# Replacing residues in an antibody Fv against a DsrE/DsrF-like protein

The target was a DsrE/DsrF-like family protein from Bacteroidota: MKTILSTLILSFVLMSANAQKSASSMATKNENPAAYNYVVMTKKVDQLYPILLAAAHLAKEDKKQFGQFEVIICGKDIGEMTDEQKMEKHLKEAEMLGVNILACGFSLKKFDVNPEKIPGNVKIVENGILHNMELQKKGYLSLEL

The starting design was an antibody Fv: VH: QVQLQESGPGLVKPSETLSLTCTVSGFNISWNHLHWVRQAPGKGLEWLGVIKYDETTEYNTPFTSRLTISVDTSKNQFSLKLSSVTAADTAVYYCARRMLLTLQHWGQGTLVTVSS VL: EIVLTQSPDFQSVTPKEKVTITCRASQSVGSDLHWYQQKPDQSPKLLIKHASTLLSGIPSRFSGSGSGTDFTLTINSLEAEDAATYYCQQNKNSLLTFGQGTKLEIK

The two are predicted to dock like this:
Amino acid sequence: MKTILSTLILSFVLMSANAQKSASSMATKNENPAAYNYVVMTKKVDQLYPILLAAAHLAKEDKKQFGQFEVIICGKDIGEMTDEQKMEKHLKEAEMLGVNILACGFSLKKFDVNPEKIPGNVKIVENGILHNMELQKKGYLSLEL
Amino acid sequence: QVQLQESGPGLVKPSETLSLTCTVSGFNISWNHLHWVRQAPGKGLEWLGVIKYDETTEYNTPFTSRLTISVDTSKNQFSLKLSSVTAADTAVYYCARRMLLTLQHWGQGTLVTVSS
Amino acid sequence: EIVLTQSPDFQSVTPKEKVTITCRASQSVGSDLHWYQQKPDQSPKLLIKHASTLLSGIPSRFSGSGSGTDFTLTINSLEAEDAATYYCQQNKNSLLTFGQGTKLEIK
């Protein structure tokens, strides 16, 4: 009875420690054990302004817990990302905040946007919807606008 | 605050491999397109190639069989290897960052001489 | 390959004069044509992007014009510090090319 109870307590402690290590692993990109990671999906390039304002506030609130922040742009207005003058301000702000901006490759193809005209500081992912779902499986806090 | 700096041997023997490294700071190397450009003495600028953020590469046609561009994100470095060099490969080699759509940030360049 | 041909190859210029450099593309590049300045023993410096957009910090005496196949860089009142080699560059596709260069010297 006493030996069985000690074994169960030890097993539970080991399982808790392993869960703690796994949570720390998922948050390790900025060396914090419980970092908050964010993904925002939008069909409107102009929404980058309020999204980056939110990212700036979250970076201040979260401090060392501020993790990844990704913005995925899809949809019919994706060609506005080729407007270098519009995008320059957003990309400079994103770089300062550590925010990553992504373009949906499927949308670029569907709306005949030349991927070579997307700023070099933007990643193109093949399928933005899939990418969002894969990030949610990793525990990202997700918002779609 | 963005900086790029080329490094490597200044002298390489014919038929050997020219190997250069560009060390970067002030931006996330894995979110950028990174280029190599060279300039033979007294000559114009010649684009060599690019490594993109997804680590895919595009090489200028004359170099496709000899050129390898690679990245090591943990070291904030990307590299050039040019095999089977001749005296025609003597040049100043520049690394450059694509900012938006153009090459706006350049290293200072490093001279590589191919000689016996 | 898109070949860029600059004219002239070399020009000796008196200060305060207007200088015109041309770049002709072998096929249309739209507005995907950019101008660089390179001073002796220095790396290239982007002056003008997309044919006519002056980069921040570049003196207003520099301007660019053109589209398609024919492009012009203008220095409206040359200063001694403008002695350099000037290159046009296109990026219409993933294979970048440069013009052969135009060297400006001060008389």

Antibody residues carry the label VH or VL, and unlabelled residues belong to the target. Numbering is sequential along each chain and follows no antibody scheme. All structures and binding changes came from computer predictions for each variant, not from measurements.

## The site

The site centred on a target loop, I118 to V122. Nearby strands contributed E70, N100, L102, K123 and I124, while helices supplied L91 and the charged residues E84, E88, K92, E95, E116 and K117.

In the starting model, CDR-H1 and CDR-H2 reached the strands, and CDR-H3 lay against the loop and helices. Salt bridges joined VH K52 to E116, VH R97 to E95, VL D32 to K117, and VL K49 to E84 and E88. Each round began from the best design so far and was compared with it.

## Round 1: VH L100K and VL S94A

VH L100 in CDR-H3 rested against E84, E88 and P119, with its backbone hydrogen-bonded to G120 and N121. VL S94 in CDR-L3 only grazed E116. With lysine and alanine in their places, the design ranked lower, and neither was kept.

The variant could not be placed reliably on the target. Lysine might seem suited to two glutamates, but leucine may have fitted their hydrocarbon stems better. The two replacements' effects could not be separated.

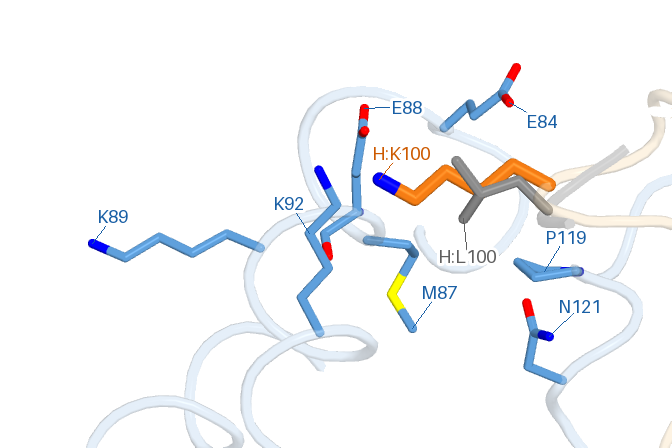
VH L100K laid onto the earlier pose near E84, E88 and P119, with the old side chain gray, the new one orange and target residues blue. Here and below, any dashes link polar atoms that lie close in one sampled model; only those that persist from model to model count as bonds in the text.

## Round 2: VH W31E and VH L101Y

Glutamate replaced VH W31, which covered N100, L102 and K123 from CDR-H1, and tyrosine replaced VH L101, which touched E84 and K117 from CDR-H3. The pair was predicted to weaken binding and was dropped.

No dependable arrangement of the complex emerged. Losing a broad ring over the strands or crowding the helices could each have contributed.

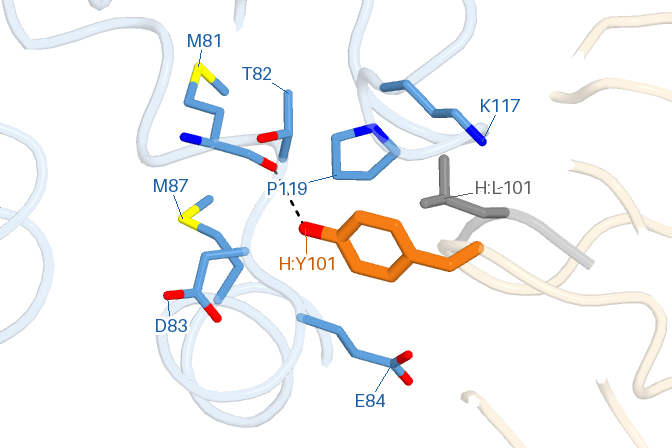
VH L101Y beside target E84, K117 and P119.

## Round 3: VH R97H and VH M99L

In CDR-H3, VH R97 formed a salt bridge with E95 and VH M99 leaned on K92. Changing them to histidine and leucine gave a poorer predicted binder, so the starting design stayed.

The new contacts were uncertain. Histidine is shorter than arginine and mostly neutral, so it probably could not maintain the salt bridge, though the leucine may also have mattered.

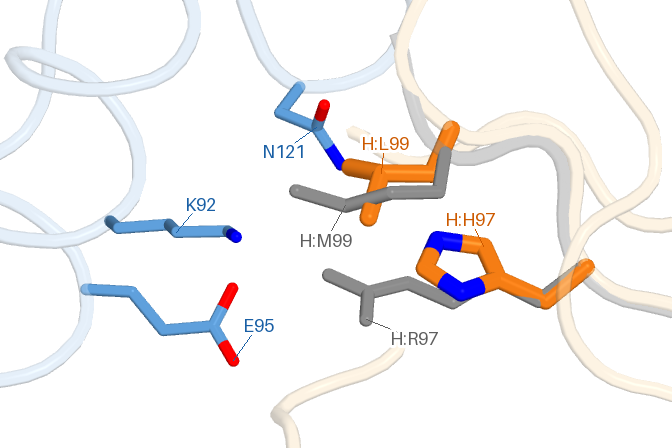
VH R97H and VH M99L laid onto the earlier pose near target K92, E95 and N121.

## Round 4: VH S30G

VH S30 in CDR-H1, which had no lasting contact with the target, became glycine. This replacement was computed to be favorable and was carried forward.

VH G30 merely brushed K123, too little to explain the gain. Glycine permits backbone angles that other residues resist, which may have helped the CDR settle.

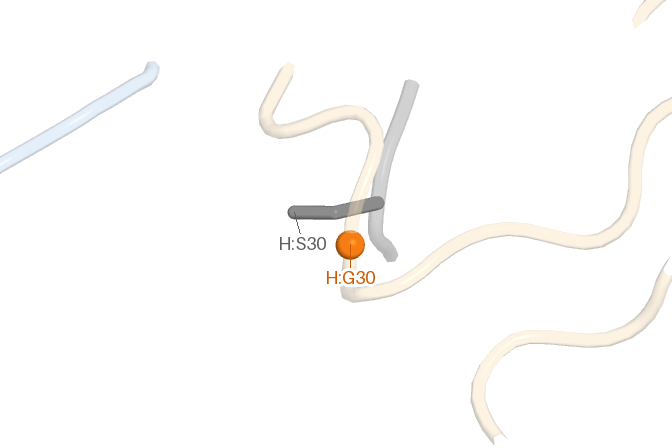
VH S30G, with no target residue near enough to be drawn.

## Round 5: VH M99Y

Tyrosine took the place of VH M99, the methionine lying against K92. The variant ranked higher and became the best design so far.

VH Y99 contacted N121 instead. A flat, fairly rigid ring can lie against an asparagine's amide, and it may have supported the target loop better than a flexible methionine did.

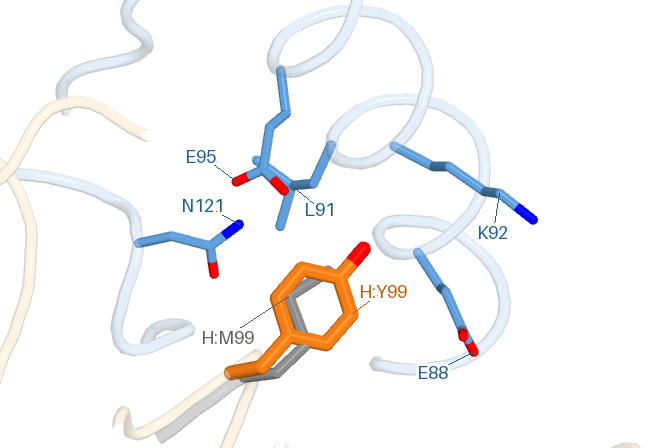
VH M99Y among target E88, K92, E95 and N121.

## Round 6: VH W31Y and VH Y53N

VH W31, by now touching E70 as well as N100, L102 and K123, became tyrosine. VH Y53 in CDR-H2, which lay against K123 and I124 and hydrogen-bonded to the I124 backbone, became asparagine. The result was expected to be a stronger binder, and both replacements were kept.

VH Y31 preserved the packing with N100, L102 and K123 and added a hydrogen bond to E70. VH N53 stayed against K123 and bonded to the backbone of G120 and V122, a task that suits a short amide. Elsewhere, VH R98 gained a salt bridge with E116. Better polar pairing was a plausible cause, but neither replacement could be credited alone.

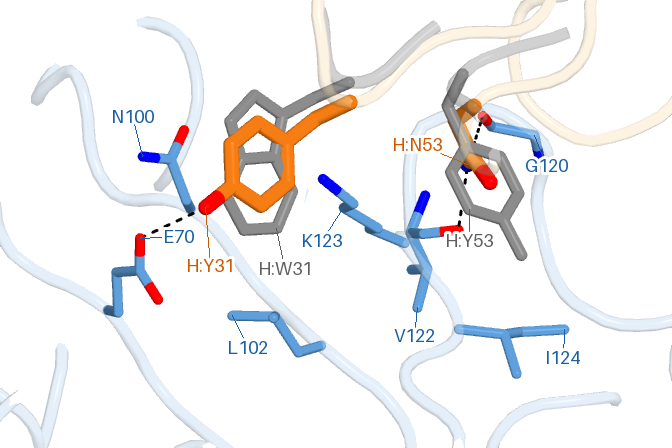
VH W31Y and VH Y53N with target E70, N100, L102, G120 and V122 to I124.

## Round 7: VH L101I

VH L101, in contact with E84 and K117, was exchanged for its isomer isoleucine. Predicted binding was essentially unchanged, and leucine stayed.

Isoleucine touched the same two residues, suggesting that either branching pattern could supply the nonpolar surface used here.

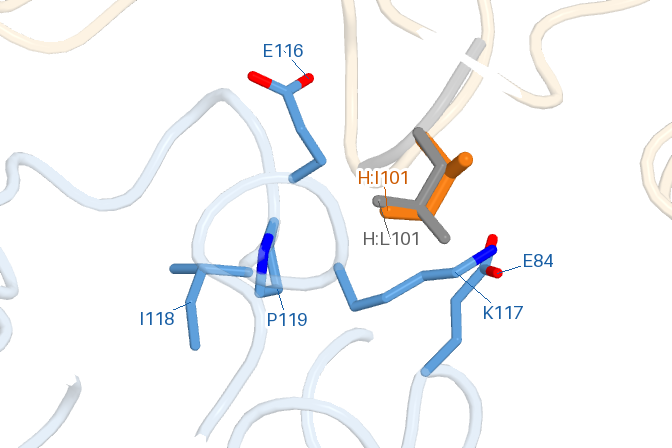
VH L101I near target E84 and K117.

## Round 8: VH N53R

Arginine replaced VH N53, which touched K123 and bonded to the backbone of G120 and V122. The design ranked lower and was set aside.

VH R53 bonded to the backbone of P115, I118, P119 and V122 and pressed against I118 and I124. VH Y31 gained contacts with N121 and V122 but lost its bond to E70. VH N28 also lost a hydrogen bond to N100, and VH N32 its contact with N121. The long side chain seemingly won its contacts at the cost of disturbing CDR-H1, a reason to inspect the whole interface after any replacement.

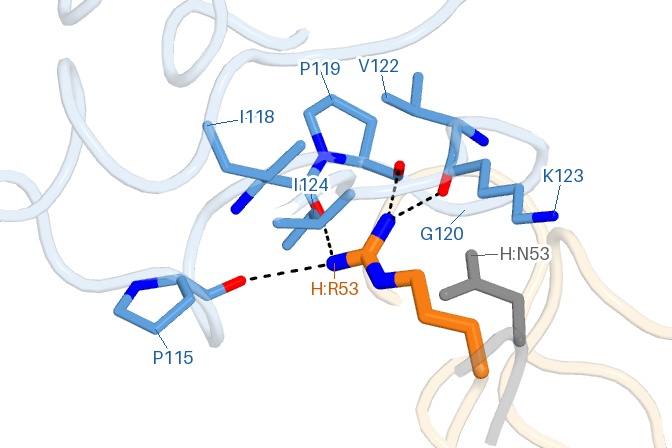
VH N53R alongside target P115, I118, P119, V122 and I124.

## Round 9: VH Y99R

VH Y99, whose ring lay against N121, was changed to arginine. This was predicted to weaken binding greatly, so tyrosine remained.

VH R99 formed a salt bridge with E88, and VH L100 picked up contact with P119, but position 99 no longer packed against N121. Exposed salt bridges compete with water, and this one probably could not make up for the ring.

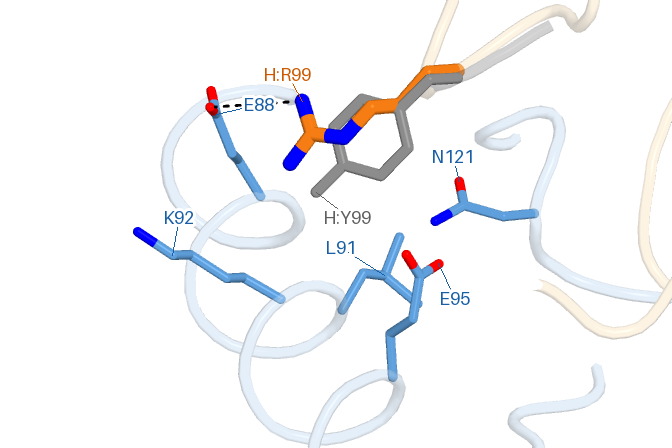
VH Y99R near target E88, K92 and N121.

## Round 10: VH I29V and VH H33D

In CDR-H1, VH I29 had no stable target contact, while VH H33 rested on G120. Valine and aspartate in these positions made a better predicted binder, which became the best design so far.

VH V29 likewise made no stable contact. VH D33 still touched G120 and added a backbone-to-backbone hydrogen bond with it. The backbones of VH G30 and VH N53 gained bonds to K123, and VH Y31 packed against E70, although the VH N28 bond to N100 and the VH R98 salt bridge with E116 disappeared. Since the new bonds used the antibody's backbone, smaller side chains may have allowed a closer fit. Neither replacement was tested alone.

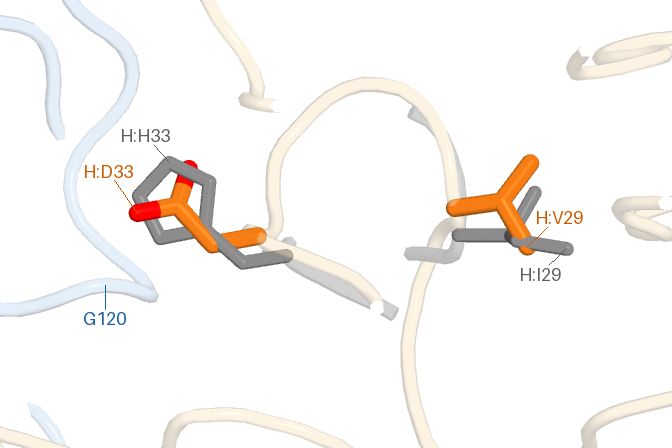
VH I29V and VH H33D with target G120.

## Round 11: VH R98G and VH L100I

Glycine replaced VH R98, which touched G120 and hydrogen-bonded to the backbone of E116 and I118. Isoleucine replaced VH L100, which lay against E84 and E88 with its backbone bonded to G120 and N121. The combination was computed to be strongly unfavorable and was discarded.

The prediction gave no trustworthy placement. Glycine has no side chain to reach the target's backbone, and isoleucine branches close to its own backbone, so either could have unsettled CDR-H3.

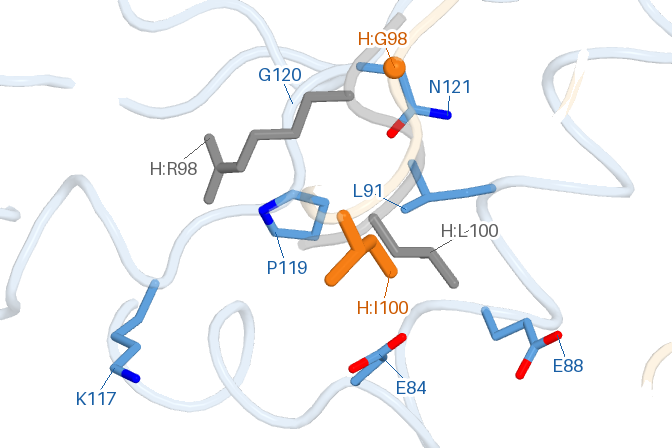
VH R98G and VH L100I near target E84, E88, G120 and N121.

## Round 12: VH N53E and VH L100K

VH N53, now bonded to the backbone of G120, V122 and I124 and in contact with K123, became glutamate. VH L100, beside E84 and E88, became lysine. The variant ranked far lower and was not kept.

Its position on the target was unresolved. A charged glutamate cannot donate hydrogen bonds to backbone carbonyls as asparagine can. VH L100K had now appeared in two lower-ranked variants, making it suspect, though it was never isolated.

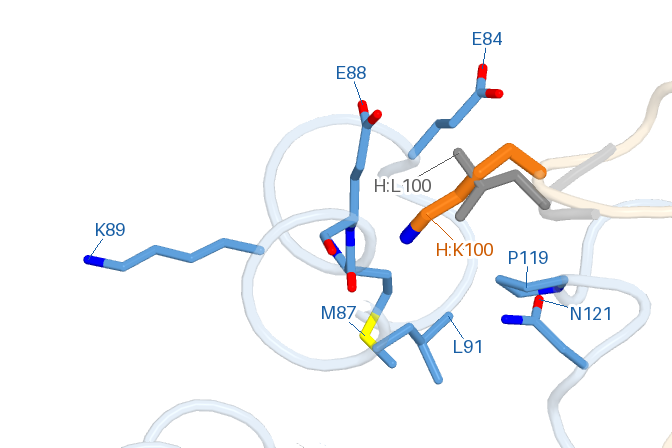
VH L100K laid onto the earlier pose near target E84, E88 and N121.

## Round 13: VH R97S

Serine replaced VH R97, the salt-bridge partner of E95. The design was expected to be a much weaker binder, and arginine was retained.

VH S97 made no persistent contact with the target. VH D33 also stopped packing against G120, while VH L100 gained contact with P119. This single replacement supported what round 3 had suggested: engaging E95 probably required a long, positively charged side chain.

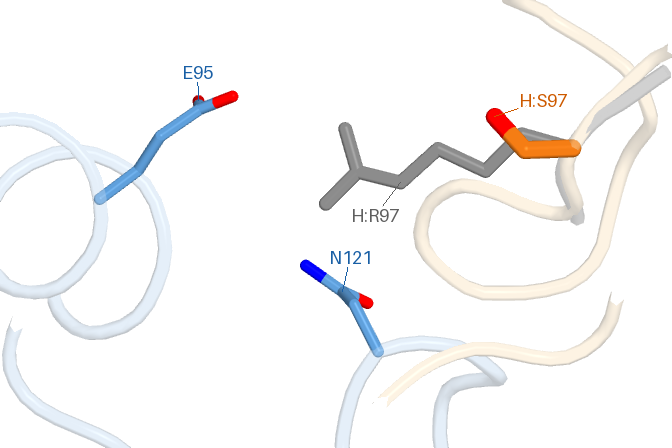
VH R97S with target E95 and N121.

## Round 14: VH N53R and VH R98W

Both original residues bonded to the target's backbone, VH N53 at G120, V122 and I124, and VH R98 at E116 and I118. Arginine and tryptophan, respectively, produced a far poorer predicted binder, and both were dropped.

VH R53 bonded to the backbone of I118, P119 and V122, while VH W98 only skimmed G120. The backbone bonds from VH G30 and VH D33 vanished, as did the packing of VH Y31 against E70. As in round 8, arginine at VH 53 was accompanied by a disturbed CDR-H1, and losing the VH R98 bonds likely added to the cost.

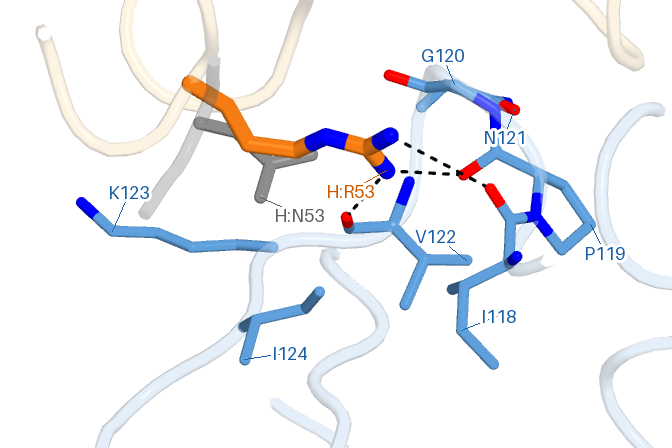
VH N53R beside target I118 to I124.

## Round 15: VH Y31L and VH Y99F

Leucine replaced VH Y31, which hydrogen-bonded to E70 and spanned E70, N100, L102 and K123. Phenylalanine replaced VH Y99, next to N121. Together they were predicted to weaken binding sharply, so both tyrosines stayed.

VH L31 reached only N100 and K123, whereas VH F99 kept N121 and added K92. The lost contacts pointed toward VH 31, although a role for the VH Y99 hydroxyl could not be excluded.

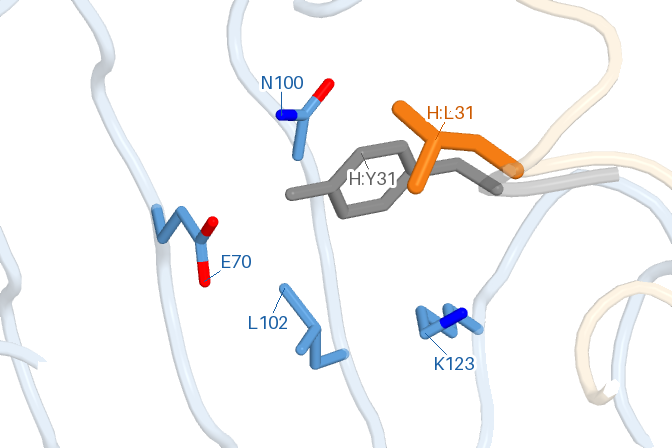
VH Y31L facing target E70, N100, L102 and K123.

## Round 16: VH Y31L and VH N53S

VH Y31, stretched across the strands and bonded to E70, again became leucine, while VH N53, bonded to the backbone of G120, V122 and I124, became serine. This design ranked lower and was not carried forward.

VH L31 again missed E70 and L102. VH S53 touched K123 but made none of asparagine's hydrogen bonds. Both side chains were probably too short to reach their former partners.

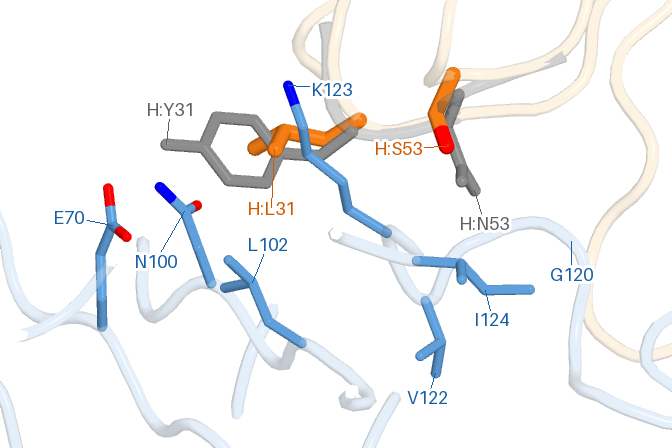
VH Y31L and VH N53S with target E70, N100, L102, G120 and V122 to I124.

## Round 17: VH N53Y and VH L101N

VH N53, with its bonds along the target's backbone, reverted to tyrosine, and VH L101, against E84 and K117, became asparagine. The pair was computed to be highly unfavorable and was rejected.

VH Y53 lay against K123 and I124 without hydrogen bonds, and VH N101 made only glancing contact with E84, E116 and K117. VH G30, VH Y31 and VH D33 each lost a contact too. A bulky ring may have displaced CDR-H1, while the polar asparagine probably offered less packing surface than leucine.

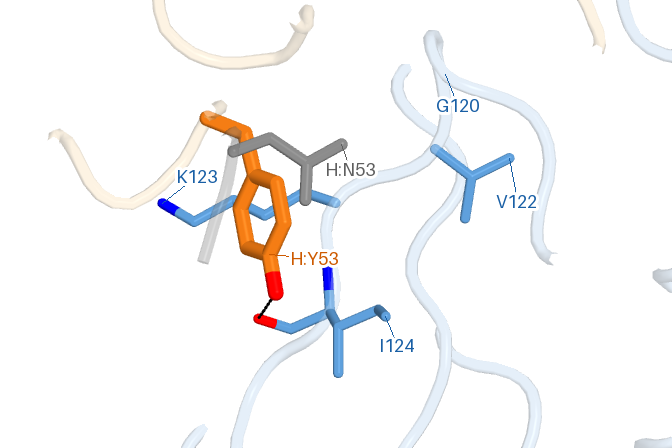
VH N53Y near target G120, V122, K123 and I124.

## The final design

The best design overall came from round 10: VH: QVQLQESGPGLVKPSETLSLTCTVSGFNVGYNDLHWVRQAPGKGLEWLGVIKNDETTEYNTPFTSRLTISVDTSKNQFSLKLSSVTAADTAVYYCARRYLLTLQHWGQGTLVTVSS VL: EIVLTQSPDFQSVTPKEKVTITCRASQSVGSDLHWYQQKPDQSPKLLIKHASTLLSGIPSRFSGSGSGTDFTLTINSLEAEDAATYYCQQNKNSLLTFGQGTKLEIK

It carried VH I29V, VH S30G, VH W31Y, VH H33D, VH Y53N and VH M99Y, with VL unchanged. It ranked far higher than the start, and its interface was predicted with confidence.

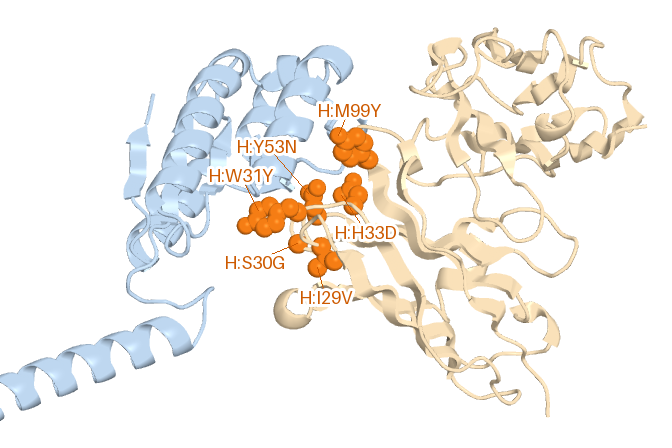
The final complex, with the target pale blue, the binder pale orange and side chains that differ from the start as orange spheres.

## What this target wants from a binder

The predictions favored hydrogen bonds to the target's backbone in and around the I118 to V122 loop, supplied by a compact amide at VH 53, arginine at VH 98 and the backbones of VH D33 and VH L100. They also favored tyrosine at VH 31, covering the strands and reaching E70, and at VH 99, against N121. Smaller residues suited VH 30 and, as a pair, VH 29 and VH 33.

On the helices, the preferred design paired VH R97 with E95 and kept aliphatic side chains near E84: leucine at VH 100, and leucine or isoleucine at VH 101. The polar contacts of VH K52, VL D32, VL K49 and VL H50 persisted, but those residues were never varied.

The predictions disfavored serine at VH 97 and arginine at VH 53 or VH 99, even though arginine made new contacts. Paired replacements argued more tentatively against removing the ring at VH 31, replacing VH R98 or VH L100, or putting tyrosine or asparagine at VH 101. Despite the site's many charges, the predictions favored a close fit to its backbone over added positive side chains.